The nanobody covers a largely nonpolar surface of FeoA, a small protein involved in bacterial iron transport. The patch runs from a helix bearing an exposed aspartate, across loops rich in leucine, isoleucine, proline and glycine, to a strand carrying neighbouring tyrosines. The structures and binding effects described here all come from computation, not experiment.

The target sequence is: MSENHSVDEATLSLDELPCNVKAVIAHVRGEGALQQKFLDMGFIPGVEIEKVRSAPLLDPIQVQVLGYYVSMRRQEAKMLEVRRVAP

The starting nanobody is: QVQLVESGGGLVQAGGTLKLSCAASGSLSSMNLVAWYRQAPGKQRELVASITRLDVPYYADSVKGRFTISKDNAENTLYLRMNSLKPEDTAVYYCKALRVRNGRELTYWGQGTQVTVSS

This is the structural model for those sequences.
Amino acid sequence: MSENHSVDEATLSLDELPCNVKAVIAHVRGEGALQQKFLDMGFIPGVEIEKVRSAPLLDPIQVQVLGYYVSMRRQEAKMLEVRRVAP
Amino acid sequence: QVQLVESGGGLVQAGGTLKLSCAASGSLSSMNLVAWYRQAPGKQRELVASITRLDVPYYADSVKGRFTISKDNAENTLYLRMNSLKPEDTAVYYCKALRVRNGRELTYWGQGTQVTVSS
């Protein structure tokens, strides 16, 4: 990795990430079909993501990953651990 | 359309090494994600390793430390070096490329190459 930013060491779930805040995938929880689905779509450790829908009660949420958009349920988003990228 | 052609599979004894290649007919550097998958008889296809356009690699736990993914953008070729092979690695290995344009994704698959690891 050539990234030199101080990454916030605190890990949070994607569900908890504020909208319009960039983060990096730290870990994909689980061992089942949902984990495999996320890995297939590019939710892998080290990849940058951003939650792009801002309404606090909106479910599903929309996430930008690898330049495209993915909608997921908030419960699914809890499986994705992320670290914020400093602005 | 991008075509992906895998090669380098074959029969190898346990503990051995193989290097798989995936030749792309288009620019590999324009792909947002390139990956190796495998499918053993009677099992679902599974992700083995991937690498992003920014060279961020991922490895499945079952191959971590034994397999290395790499790409050569000048040769438009994706590689998988497989060391310390086990009978459990026996499968057809597939190359996948994902390209994103205008917020839309396109996925390309190769036809696969057989890897057989004998005990």
């Amino acid at each position: 990795m050539s990234e030199n930013h101080s990454v916030d060491e605190a890990t949070l779930s994607l569900d908890e990430l504020p909208c319009n805040v960039k983060a990096v995938i730290a870990h994909v929880r689980g061992e089942g079909a949902l984990q495999q689905k996320f890995l297939d779509m590019g939710f892998i450790p080290g990849v940058e993501i951003e939650k792009v829908r801002s309404a606090p009660l909106l479910d599903p949420i929309q996430v930008q990953v690898l330049g495209y958009y993915v909608s997921m349920r908030r419960q699914e988003a809890k499986m994705l651990e992320v670290r914020r990228v400093a602005p | 359309q991008v075509q992906l052609v895998e090669s380098g599979g074959g029969l190898v004894q346990a503990g051995g090494t193989l290097k798989l290649s995936c030749a792309a007919s288009g620019s590999l550097s324009s792909m947002n994600l390139v990956a190796w998958y495998r499918q053993a008889p009677g099992k679902q296809r599974e992700l083995v390793a991937s690498i992003t356009r920014l060279d961020v690699p991922y490895y499945a736990d079952s191959v971590k430390g034994r397999f290395t993914i790499s790409k050569d953008n000048a040769e438009n070729t994706l590689y998988l070096r497989m060391n310390s092979l086990k009978p459990e690695d026996t499968a057809v290995y597939y190359c996948k490329a994902l390209r994103v344009r205008n917020g839309r994704e396109l996925t390309y698959w190769g036809q696969g190459t057989q890897v057989t690891v004998s005990s």

Numbering is sequential along each chain, not by an antibody scheme. At the start, the binder's CDR1 meets target L66 through N32 and L33, while CDR2 lays V56 on target G46 and Y58 on target I44 and P45. Framework Y37 and CDR3 K96 hydrogen-bond to target D40. Also in CDR3, V100 and E105 rest on target Y68, with V100 reaching target G67 too. Each trial alters the binder and is compared with the best design so far, called the reference.

The first trial is T52->E + K96->R, and predicted affinity falls sharply. Binder K96 bonds to the backbone of target D40, while T52 grazes target V47 and L66. The variant has no reliable pose. Arginine's broader tip may fit that bond poorly, or glutamate may be unwelcome beside nonpolar residues.

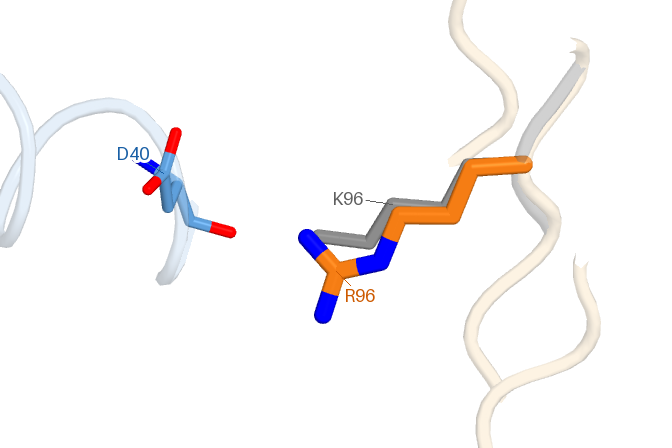
K96->R near target D40, overlaid on the earlier pose, with the old side chain gray, the new one orange and the target blue. Dashes in these pictures mark polar contacts in a single prediction; the text follows the consensus of the predictions, so the two can differ.

With L33->V + Y58->K, predicted binding is greatly reduced. No convincing complex forms in the model. Valine shortens the side chain that meets target L66, and lysine puts a charge where a ring covers target I44 and P45. Either could undermine nonpolar packing.

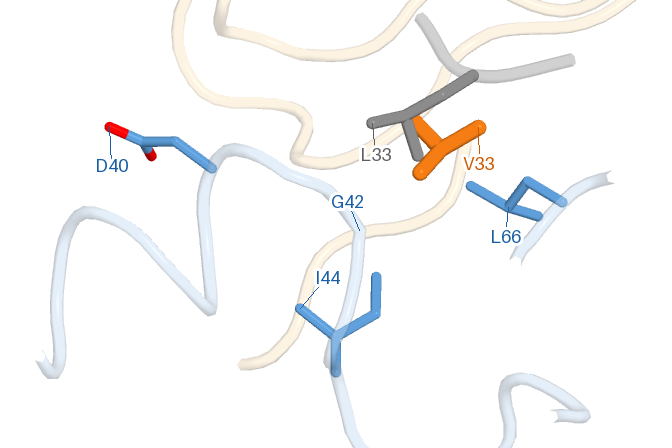
L33->V with target D40, G42, I44 and L66.

V56->Y + E105->N is expected to hurt badly. The binder's placement becomes uncertain. Tyrosine may be awkwardly large against target G46, and asparagine has less reach than the glutamate lying along target Y68.

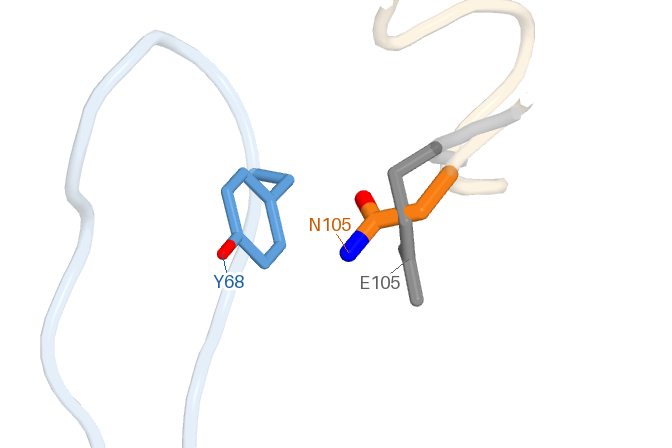
E105->N beside target Y68, overlaid on the earlier pose.

For L33->I + K96->Y, the predicted effect is strongly negative. Again no pose can be trusted. Tyrosine removes the flexible, charged donor at the backbone of target D40, while isoleucine branches closer to the main chain than leucine and may meet target L66 differently.

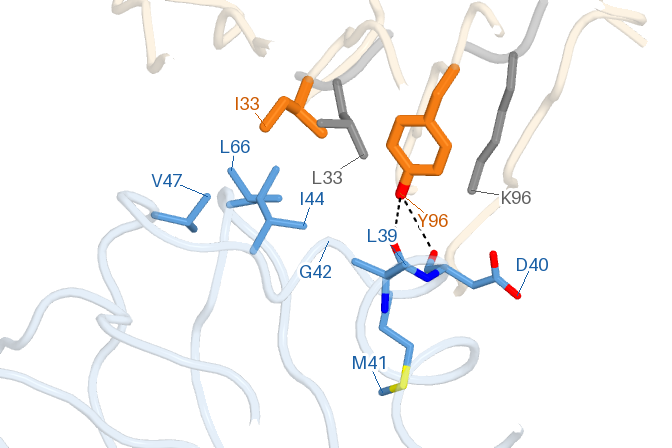
K96->Y + L33->I with target residues including D40, I44 and L66.

L33->I + Y58->F lowers predicted affinity steeply. Both replacements are conservative, yet the binder finds no dependable position. The shape of L33 against target L66 may matter, or the hydroxyl of Y58, although that group has no identified hydrogen bond to the target.

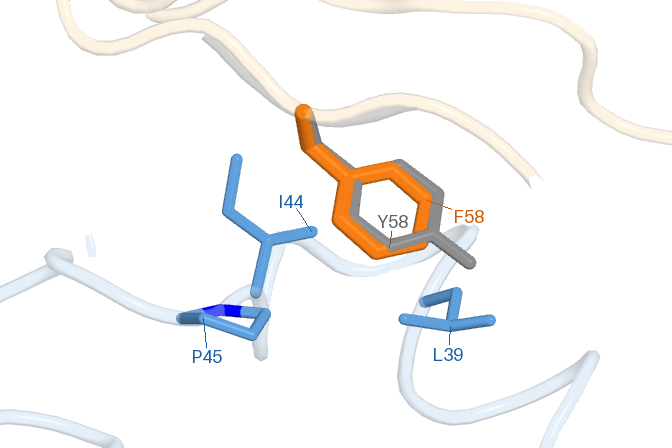
Y58->F with target L39, I44 and P45, overlaid on the earlier pose.

Under R101->A + L106->Y, predicted binding is much reduced. Neither original CDR3 residue touches the target consistently, so contacts do not explain why the pose becomes unreliable. A change in loop shape is one possibility.

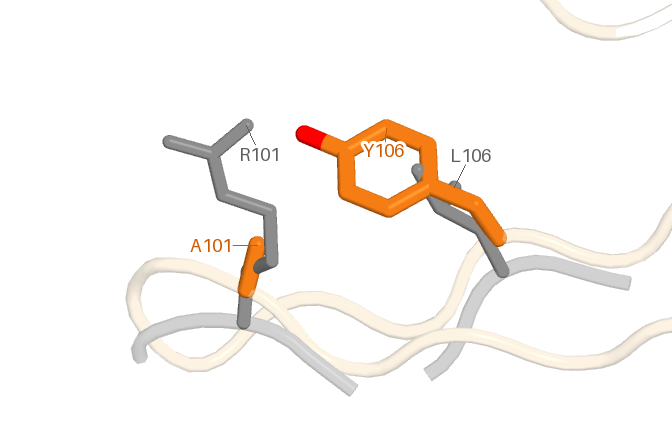
R101->A + L106->Y overlaid on the earlier pose, with no target residue close enough to draw.

L33->F + S50->G has a large negative predicted effect. The model settles on no clear arrangement. Phenylalanine may crowd target L66, while glycine could loosen CDR2 where S50 brushes target I44.

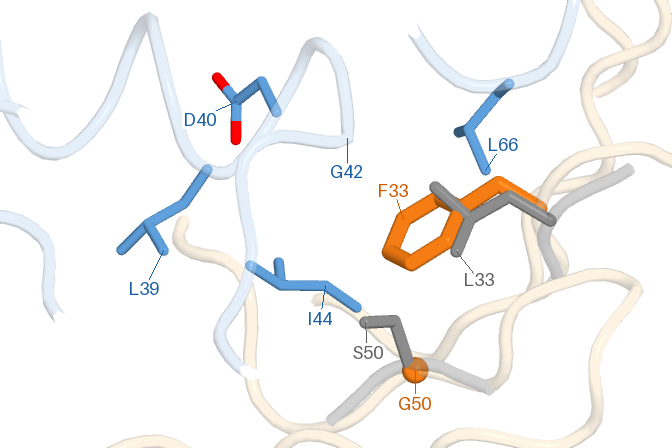
L33->F + S50->G near target I44 and L66, overlaid on the earlier pose.

With N32->L + G103->I, predicted affinity falls. Binder position 32 trades a hydrogen bond to the backbone of target L66 for packing against that residue. Meanwhile I103 loses the faint contact that glycine has with target G67, Y68 and Y69. The new packing apparently does not offset the other changes.

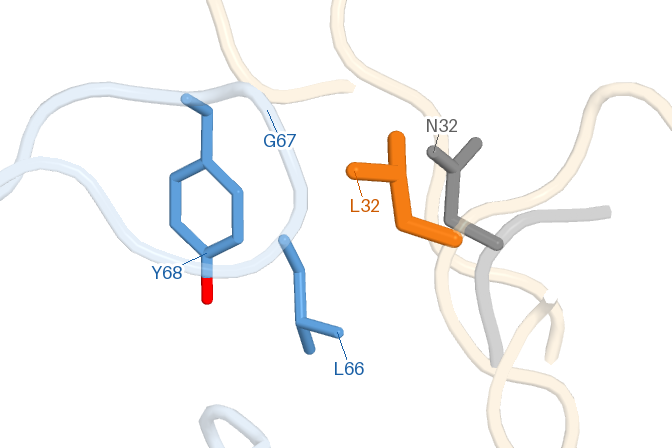
N32->L with target L66, G67 and Y68.

R99->A + E105->R is expected to help. Binder position 99 stays clear of the target, but R105 keeps the packing on target Y68 and extends to target M41. Arginine's long chain and flat tip plausibly suit these residues, though A99 could contribute indirectly. Both replacements enter the reference.

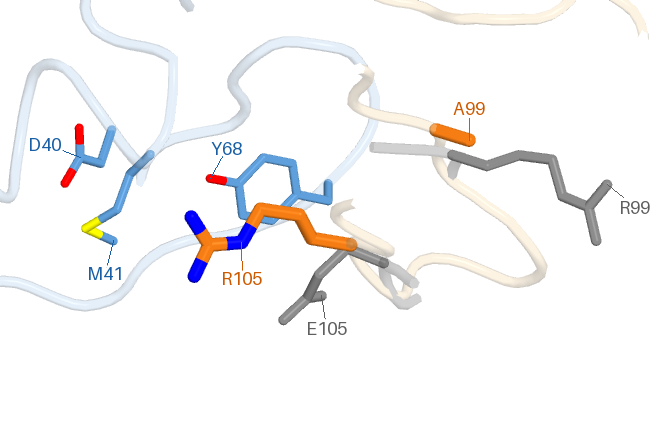
E105->R + R99->A with target D40, M41 and Y68.

With N32->A + L106->Y, predicted binding is improved. A32 gives up the backbone bond and only skims target L66, and Y106 makes no lasting contact. Elsewhere, binder T52 gains packing on target L66 and Y58 on target L39, while L33 loses target L66 and R105 loses target M41. A smaller residue at 32 may let the binder settle differently. L106->Y, part of an earlier setback, is evidently tolerated here. This variant becomes the reference.

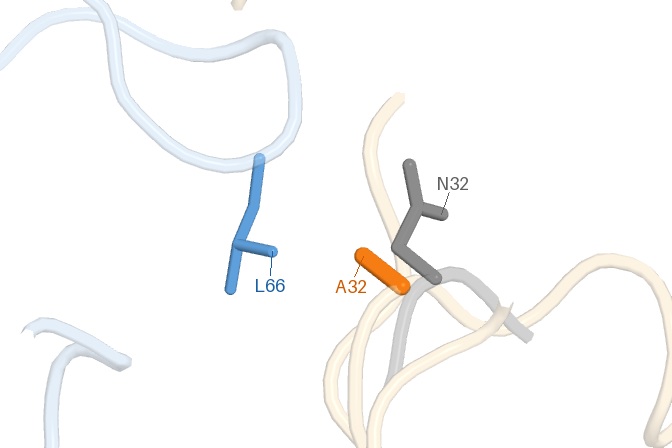
N32->A beside target L66.

S50->R + L98->V sends predicted affinity far down. The complex is no longer modelled with confidence. Arginine may not fit where serine just reaches target I44, and valine shortens a CDR3 side chain that lightly touches target D40, M41 and Y68.

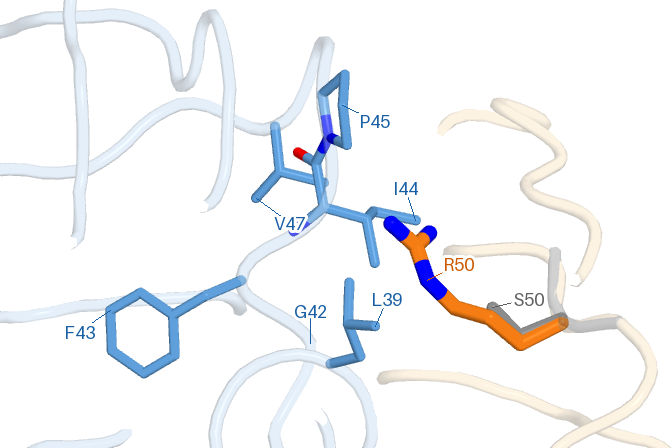
S50->R near target L39, I44, P45 and V47, overlaid on the earlier pose.

The predicted effect of Y58->W + R105->Y is strongly negative. W58 covers target I44 and P45 but no longer L39, while Y105 packs on target M41 and Y68. Binder K96 gains a salt bridge to target D40, and L33 and L47 reach target I44. However, T52, V56 and V100 lose their packing on target L66, G46 and G67, respectively. The new rings may shift the binder into a poorer overall fit.

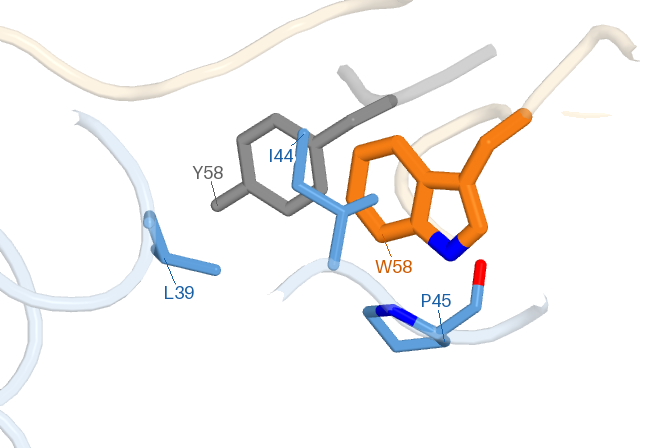
Y58->W with target L39, I44 and P45.

A32->T + L98->A is expected to hurt considerably. T32 skims target L66 as alanine does, but A98 loses its light contacts altogether. Binder L47 and Y58 both leave target L39, even as L33 reaches target I44 and R105 bonds to the backbone of target D40 and M41. L98 may support the pose more than its modest contacts suggest.

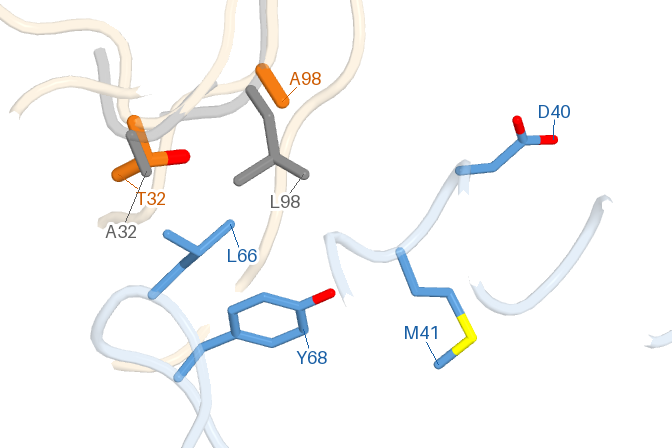
L98->A + A32->T with target D40, M41, L66 and Y68.

With Y58->L + R104->G, predicted affinity falls a long way. No trustworthy pose emerges. Leucine lacks the broad ring that spans target L39 and I44, and glycine may make CDR3 floppier where R104 brushes target Y68.

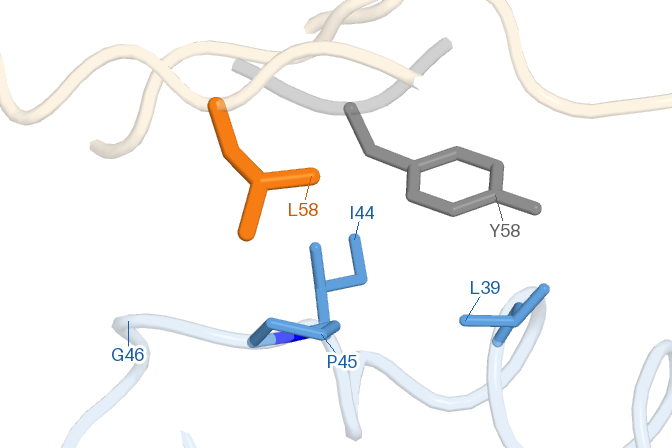
Y58->L with target L39, I44, P45 and G46.

Y58->I + L98->D leaves predicted binding greatly reduced. I58 lies on target I44, P45 and G46, away from L39, and D98 sits near the like-charged target D40. Binder R45 gains a salt bridge to target D40 and L33 regains target L66, but Y37 loses packing on the former and T52 on the latter. Binder L47 moves from target L39 to I44. Charge repulsion or the missing ring could drive this rearrangement.

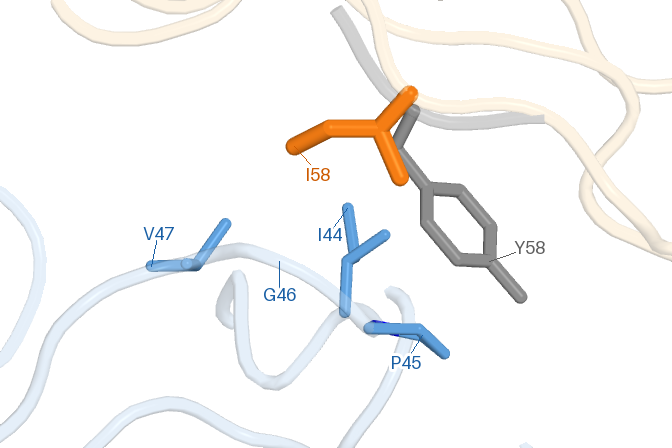
Y58->I with target I44, P45, G46 and V47, the old binder overlaid on the new pose.

For G103->H + T107->D, predicted affinity rises. H103 packs on target Y69, which glycine only grazes, and binder L33 recovers its packing on target L66. D107 has no stable contact. Histidine's flat ring may suit the tyrosine better than the isoleucine tried earlier, though its contribution is not isolated. Both replacements join the reference.

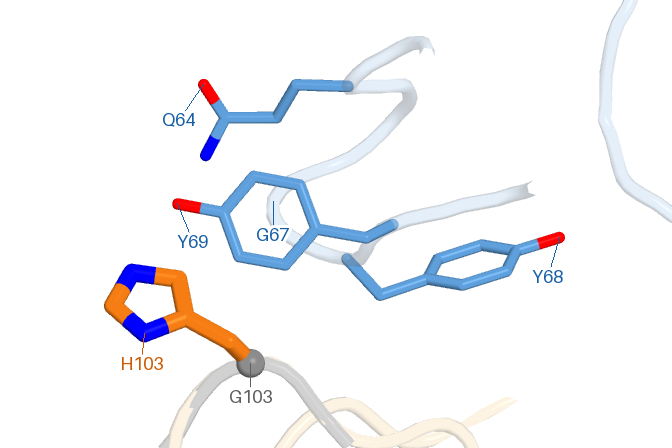
G103->H with target Q64, G67, Y68 and Y69.

V56->Y + Y58->L has a large negative predicted effect. Y56 still packs on target G46 and binder L98 gains target L66, but L58 covers target I44 and P45 instead of L39 and I44. Losing target L39 again accompanies a setback, although the bulk of Y56 could also be responsible.

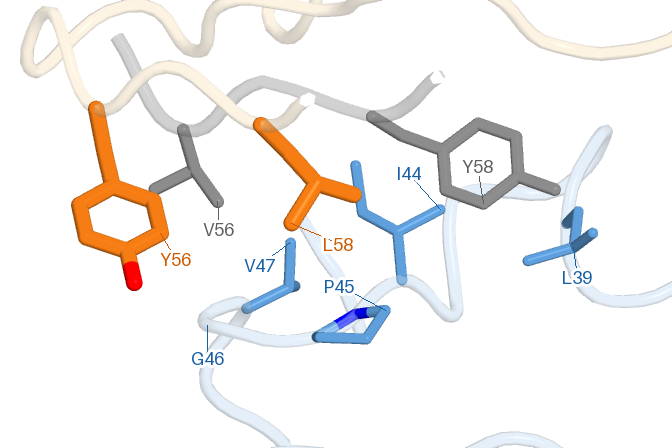
Y58->L + V56->Y with target L39, I44, P45, G46 and V47.

The best design overall carries N32->A + R99->A + G103->H + E105->R + L106->Y + T107->D. Its predicted binding is greatly improved over the start, and its interface is modelled with confidence.

Its sequence is: QVQLVESGGGLVQAGGTLKLSCAASGSLSSMALVAWYRQAPGKQRELVASITRLDVPYYADSVKGRFTISKDNAENTLYLRMNSLKPEDTAVYYCKALAVRNHRRYDYWGQGTQVTVSS

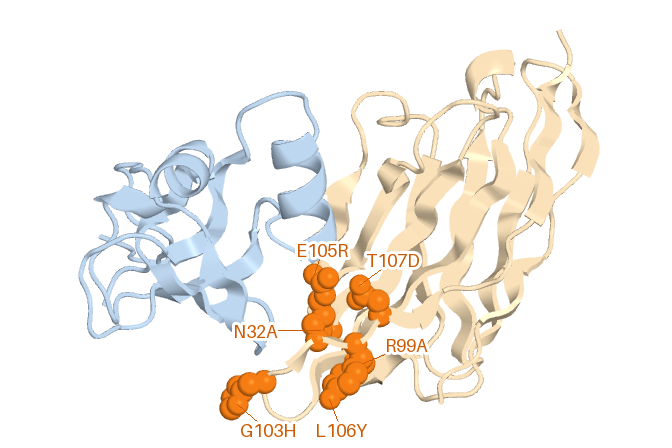
The final complex, with the target pale blue, the binder pale orange and side chains that differ from the start as orange spheres.

The predictions favor close coverage of this target's nonpolar surface, with hydrogen bonding focused on target D40. Keep binder Y37 and K96 as its polar partners. Keep tyrosine at 58 across target L39 and I44, supported by framework L47 on target L39 and compact V56 on target G46. Around target L66, the favored set is small A32, L33 and T52, all packing on it in the final model. At the tyrosine strand, V100 covers target G67 and Y68, the long R105 lies on target Y68, and the H103 ring meets target Y69.

The predictions argue against replacing binder L33, Y58, K96 or L98, even conservatively, against bulk at 50 or 56, and against an acid facing target D40. Because replacements come in pairs, these cautions rest on patterns rather than isolated effects. A new salt bridge or hydrogen bond is not expected to help when it comes at the cost of the surrounding packing.